# Designing a nanobody against a four-helix bundle protein

A glutamine stands out on the helical face of this target, a four-helix bundle protein from Alphaproteobacteria: two loops of the starting nanobody hydrogen bond to it. Hydrophobic side chains and several arginines lie nearby. All structures and outcomes here are computed predictions, and none comes from an experiment.

Target sequence: MTLAESCYAFTKPFPREEMFGLTSQIRRAAASVAANIAEGHGRESTVSFVHFLRIAQGSLKELETHLLPSGRVGLTQPEPLNAIVKRCESVGRQLRALIRSLQRRVEIEKGSR

Starting nanobody: QVQLVESGGGLVQPRGSLRLSCAASGFVSSINVISWYRQAPGKEREMVSTIALLLGLTNYSDSVKGRFTISRDNAKNTVYLHMNSLKPEDTAVYYCNAETDDESPWGQGTQVTVSS

Structure prediction before any mutation:
Amino acid sequence: MTLAESCYAFTKPFPREEMFGLTSQIRRAAASVAANIAEGHGRESTVSFVHFLRIAQGSLKELETHLLPSGRVGLTQPEPLNAIVKRCESVGRQLRALIRSLQRRVEIEKGSR
Amino acid sequence: QVQLVESGGGLVQPRGSLRLSCAASGFVSSINVISWYRQAPGKEREMVSTIALLLGLTNYSDSVKGRFTISRDNAKNTVYLHMNSLKPEDTAVYYCNAETDDESPWGQGTQVTVSS
């Protein structure tokens, strides 16, 4: 939930004109990352868990795509933007590593290595 | 380079408990995930449990769910496997594995024997 909370704080000073623009897109994508991780974690099968983690990866890339215009159009200072981009990168590394580990488990359980 | 050393194995009675340690050293900041695997004689290596270190997410195989717990101590760069309600079927060499940005090193393993 840290990334979603950070994105909420990051967009809080955005002008009201962005309520249905970049503010909405950033908050929705960040919430989607957290929601898909939680959904996958609650699943009984490893295959289902990996599926939702891959959806979370997609939401994370969408979030990064919306963050870029925020800097270009002057909605934010470089320091807050850089900080949240680094958080996205850290989450991305964790998702990749977790998916790799779980995929290895799935392959081992199939007995064909 | 990341190095992993397992410890805490031994001989234990059925329904007993044991705590395994996976101590990490070297470039530990690159470690994203730690997993426990086990290999019984004549069988394929199987994953037991996994922890994503930043996200705190854990996963368990069905054979150990409810009996084993994975945890970590970041100050010591160590991940633990807490094994409860041990069965003879849990007898195996237990290995830890790390997924880093660049490599997936293994430890040397620690023997767990549950005598019937």

Numbering runs sequentially along each chain rather than following an antibody scheme. Each step changes the binder and is compared with the template, the best design so far.

## 1. N32Y and S104R

Binder N32, in CDR1, lies against target R93, Q94 and A97 and hydrogen bonds to Q94. Binder S104, in CDR3, hydrogen bonds to target R104. Predicted binding is essentially unchanged, so the template stays. The tyrosine gains a hydrogen bond to target R93, but the arginine puts a positive charge beside target R104, and the effects may cancel.

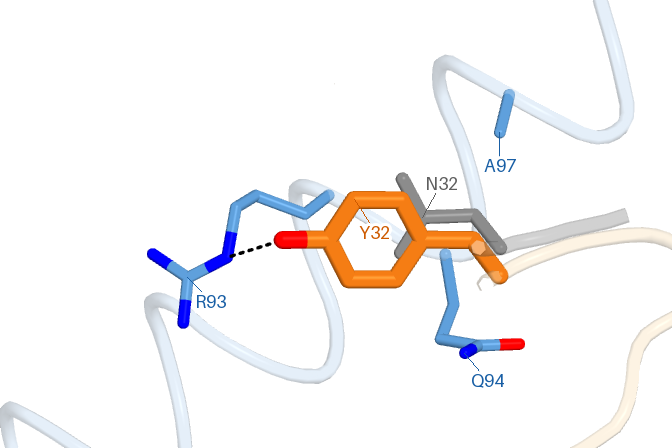
N32Y beside target R93, Q94 and A97, with the old side chain gray, the new one orange and target residues blue. The close-ups each come from a single predicted structure, whose polar contacts are dashed; a bond that most other predictions lack is treated as absent in the text.

## 2. L55I and D101N

Binder L55, in CDR2, meets target Q94 through side chain and backbone, while D101, in CDR3, only grazes target R93. The variant is a poorer predicted binder. It has no reliable pose, so contacts cannot show which change is responsible.

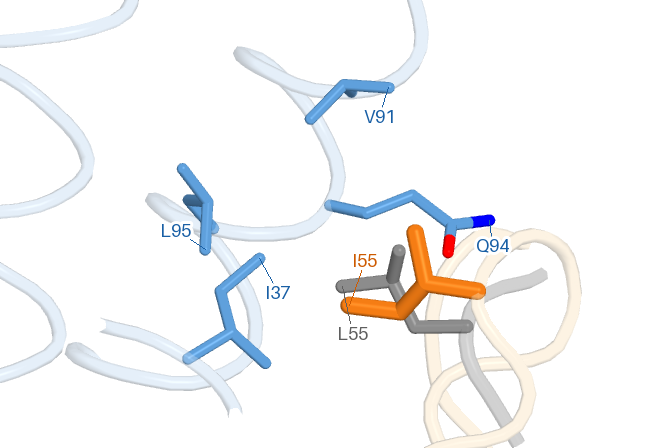
L55I with target I37, V91, Q94 and L95.

## 3. A52S

Binder A52, in CDR2, lightly touches target Q94 and L98. Serine is predicted to diminish binding. It hydrogen bonds to Q94, but binder L55 loses its backbone bond to that residue, so the hydroxyl may compete with an existing partner.

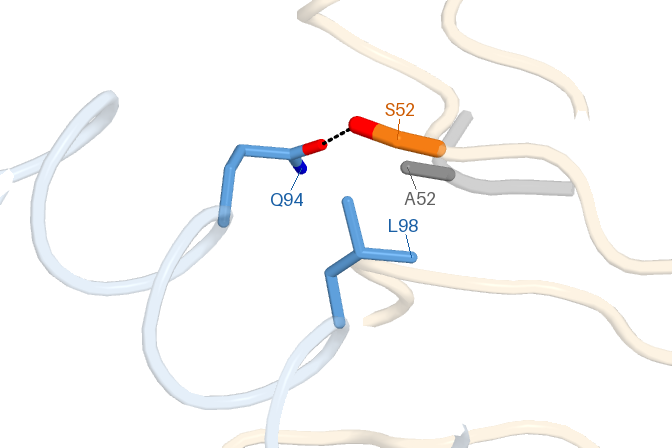
A52S with target Q94 and L98.

## 4. L57V

Binder L57, in CDR2, rests on target I37 and H41. Valine makes no real difference to predicted binding and is not kept. It contacts target F49 and L98 instead, apparently trading one hydrophobic contact patch for another.

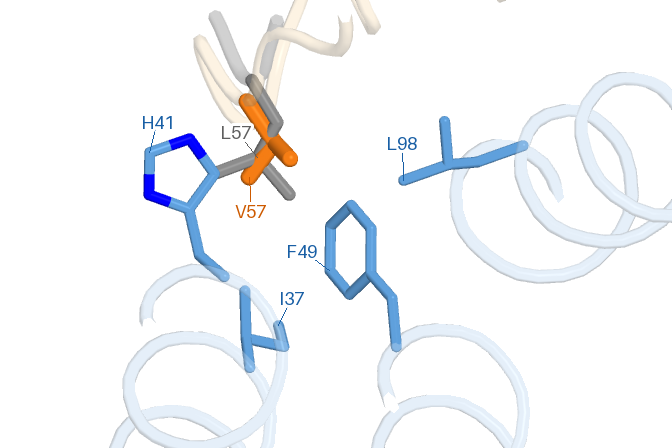
L57V with target I37, H41, F49 and L98.

## 5. V33N

Binder V33, in CDR1, covers target A97 and L98. Asparagine gives a poorer predicted binder. It adds a hydrogen bond to target S101 but leaves L98, suggesting that the nonpolar contact is worth more.

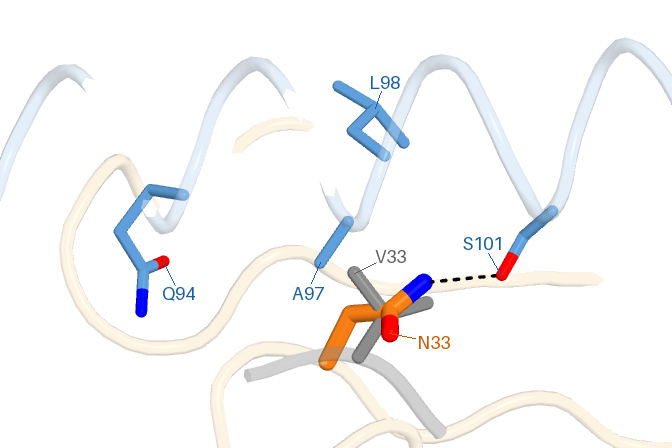
V33N with target Q94, A97, L98 and S101.

## 6. S35T and A52L

Binder S35, in CDR1, hydrogen bonds to target S101, and A52 brushes target Q94 and L98. Together the changes are predicted to diminish binding. Threonine keeps the bond and leucine settles against L98, so the contacts offer no explanation, though crowding is possible.

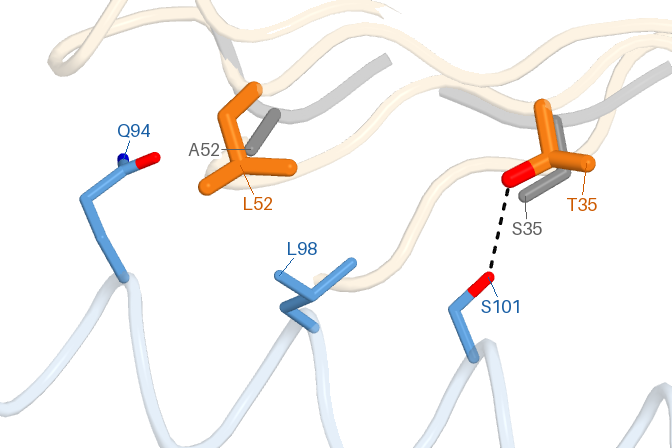
A52L and S35T with target Q94, L98 and S101.

## 7. N32T

Threonine replaces the binder asparagine that spans target R93, Q94 and A97. The result is a poorer predicted binder. T32 touches only Q94, and binder L55 loses its backbone bond there. A short, branched side chain probably cannot cover this stretch of helix.

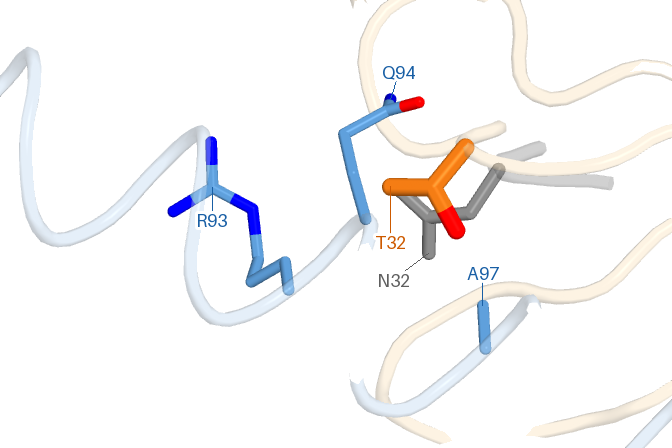
N32T with target R93, Q94 and A97.

## 8. V33Y and E99V

Binder V33 sits on target A97 and L98, while E99, in CDR3, forms salt bridges with target R100 and R104. This pair is predicted to diminish binding sharply, and no dependable pose emerges. An oversized ring, the lost negative charge or both could be responsible.

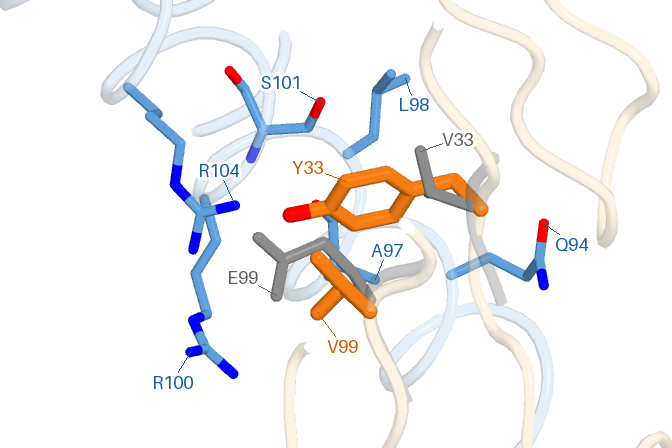
V33Y and E99V, laid onto the template's pose, with target Q94, A97, L98, R100, S101 and R104.

## 9. L54F and N59D

In CDR2, binder L54 contacts target S90 and Q94, and N59 touches target F49 and L102 and hydrogen bonds to R105. The variant is a better predicted binder and becomes the template. F54 lies against Q94, and D59 forms a salt bridge with R105, although binder residues 32, 53 and 54 lose backbone bonds to Q94. The charge pairing may help, but neither change is tested alone.

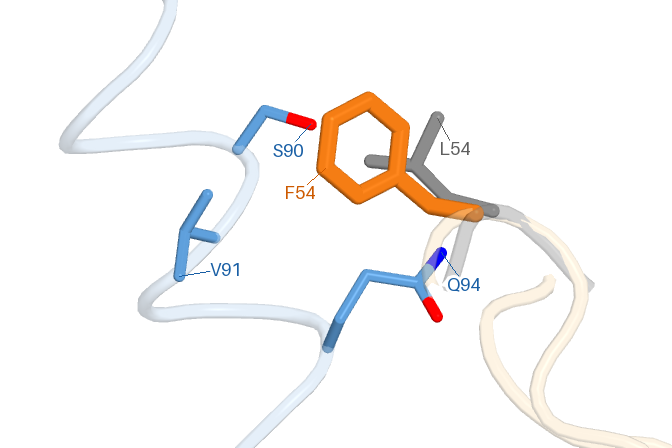
L54F with target S90, V91 and Q94.

## 10. L57M and T100A

Binder L57 now touches target I37, H41 and F49, and T100, in CDR3, bonds through its backbone to target R100. Predicted binding holds level, and the template stays. Methionine reaches the same three residues and alanine keeps the backbone bond, which likely explains the tolerance.

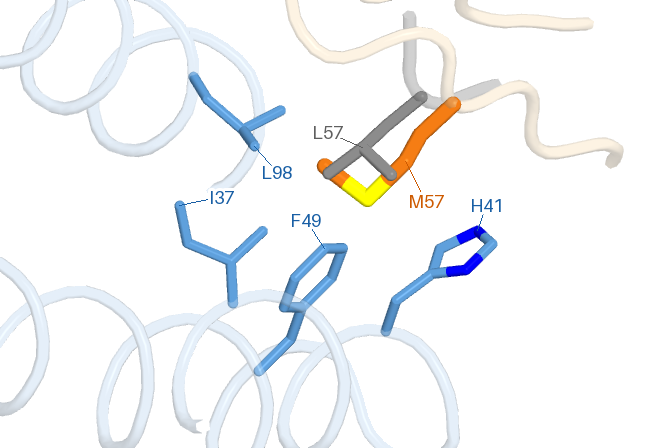
L57M with target I37, H41, F49 and L98.

## 11. T50A and N97R

Binder T50, in CDR2, skims target L98 and S101, while N97, in CDR3, hydrogen bonds to target R104. The outcome is a much poorer predicted binder. A50 makes no lasting contact, R97 brings like charge close to target R104, and binder S35 loses its bond to target S101. Repulsion is a plausible cause, though the alanine may contribute.

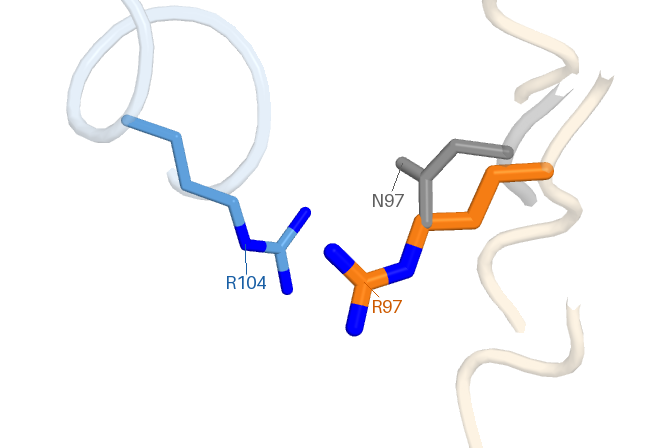
N97R with target R104.

## 12. S35D and S104G

Binder S35 and S104 hydrogen bond to target S101 and R104, respectively. Predicted binding barely moves, so neither change is kept. D35 retains the S101 bond and adds a salt bridge to R104, while the glycine loses contact and binder Y37 and E99 give up some packing. Gains and losses seem to balance.

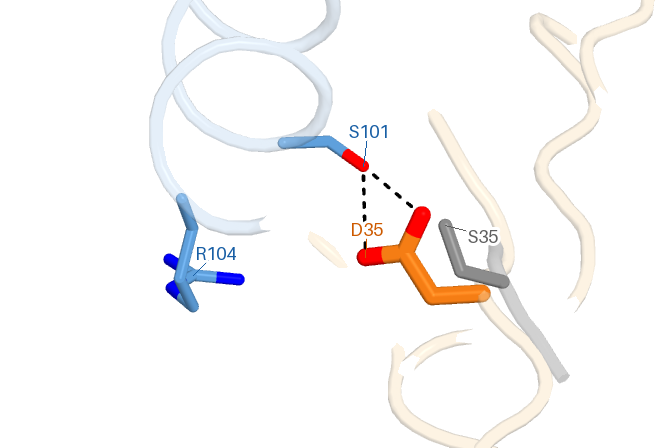
S35D with target S101 and R104.

## 13. S35Y and L55A

Binder S35 bonds to target S101, and L55 leans on target Q94. These changes are predicted to diminish binding greatly, leaving no trustworthy pose. Tyrosine may be too large for the serine's place, and alanine removes hydrophobic surface, but their effects cannot be separated.

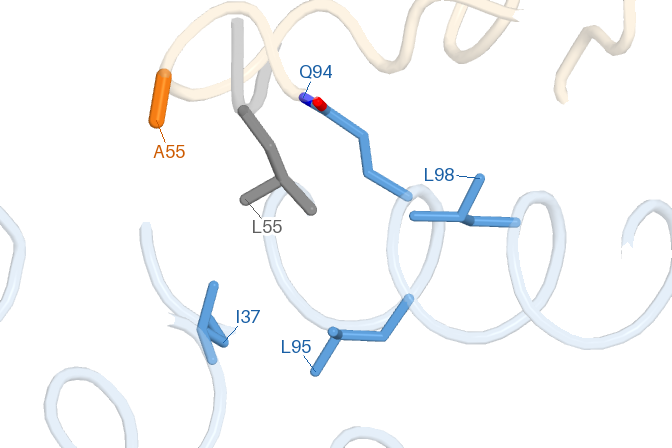
L55A with target I37, Q94, L95 and L98.

## 14. V33D and F54L

Binder V33 contacts target A97, L98 and S101, and F54 contacts target Q94. The variant is a far poorer predicted binder, with no reliable pose. Leucine at 54 was compatible with the starting pose, so suspicion falls mainly on placing a charge against nonpolar A97 and L98.

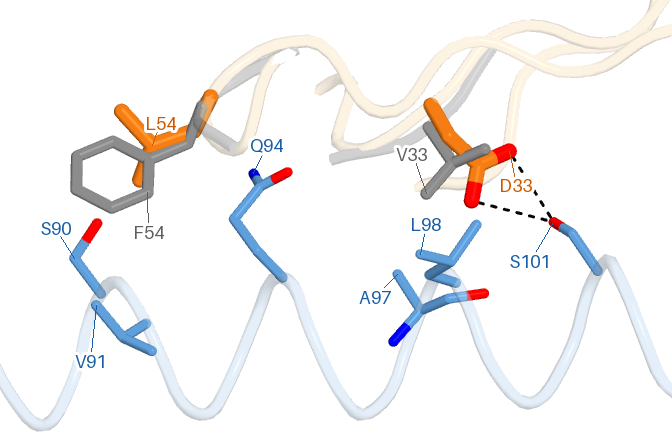
V33D and F54L with target S90, V91, Q94, A97, L98 and S101.

## 15. N32L

In this template, binder N32 touches target Q94 and A97 without hydrogen bonding. Leucine is predicted to boost binding and is carried forward. It also reaches target R93, probably covering the nonpolar parts of this helix better than asparagine does.

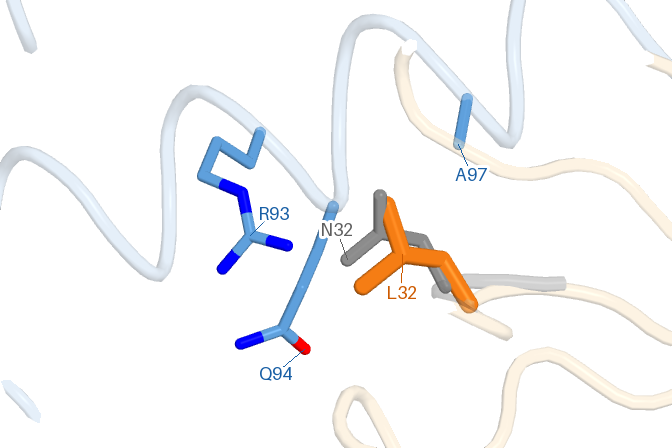
N32L with target R93, Q94 and A97.

## 16. F54G and L55F

Binder F54 and L55 both rest on target Q94, with L55 adding a backbone hydrogen bond. The pair yields a better predicted binder and forms the new template. G54 hardly touches the target, while F55 keeps the backbone bond and packs against target I37, V91, Q94, L95 and L98. The ring appears to fill a hydrophobic patch between helices, perhaps helped by glycine's flexibility, though the two are only tested together.

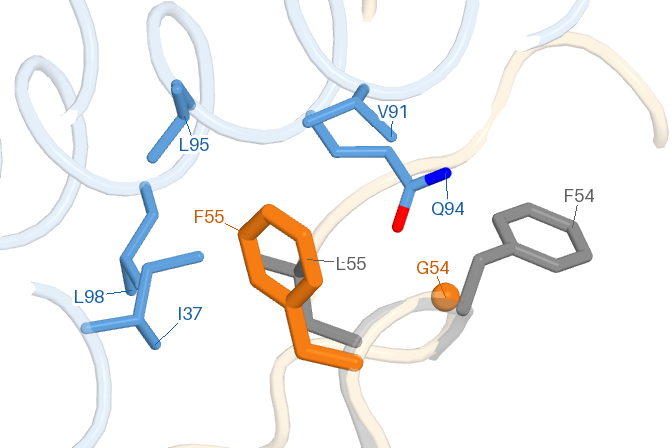
L55F and F54G with target I37, V91, Q94, L95 and L98.

## 17. I34V and D59N

Binder I34, in CDR1, has no steady target contact, and D59 now only grazes target F49 and R105. Predicted binding stays about the same, as does the template. V34 likewise makes no steady contact, and N59 lightly touches target F49, L102 and R105. The charge at 59 therefore seems dispensable in this setting.

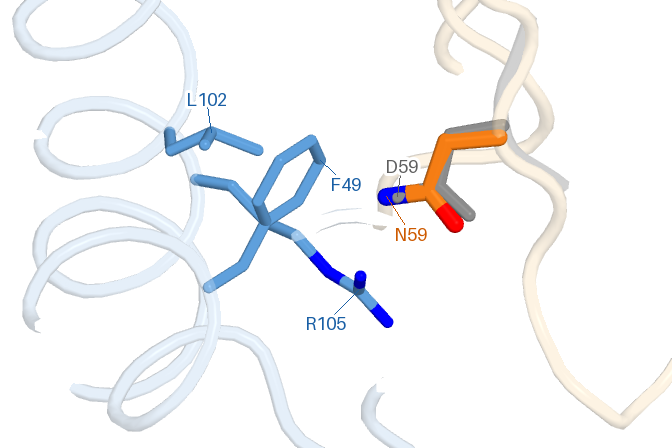
D59N with target F49, L102 and R105.

## The resulting design

The best design is the template from step 16, carrying N32L, L54G, L55F and N59D. It is a far better predicted binder than the start, and its interface is modelled with confidence.

Final nanobody: QVQLVESGGGLVQPRGSLRLSCAASGFVSSILVISWYRQAPGKEREMVSTIALGFGLTDYSDSVKGRFTISRDNAKNTVYLHMNSLKPEDTAVYYCNAETDDESPWGQGTQVTVSS

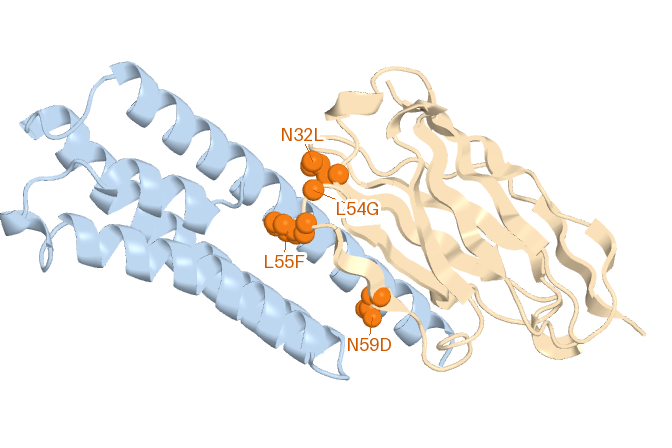
The final complex, with the target pale blue, the binder pale orange and side chains that differ from the start as orange spheres.

## What this target wants from a binder

The predictions favor a hydrophobic center. Binder F55, next to a glycine at 54, covers target I37, V91, L95 and L98 while bonding through its backbone to Q94. Binder position 32 does best with leucine across target R93 and A97, and position 33 with valine on target A97 and L98. Alanine is preferred at binder 52, whereas 57 accepts leucine, valine or methionine.

Around that center, the predictions favor polar and acidic partners. Binder E99 pairs with target R100 and R104, binder D101 with target R93, and a small hydrogen-bonding side chain at binder 35 with target S101.

Polar replacements at binder 33 and 52, and threonine at 32, are disfavored. Paired changes also caution against tyrosine at binder 33 or 35, alanine at 55, loss of the acid at 99, and arginine at 97, close to target R104. An extra hydrogen bond does not improve predicted binding here when it costs hydrophobic contact or displaces an existing bond.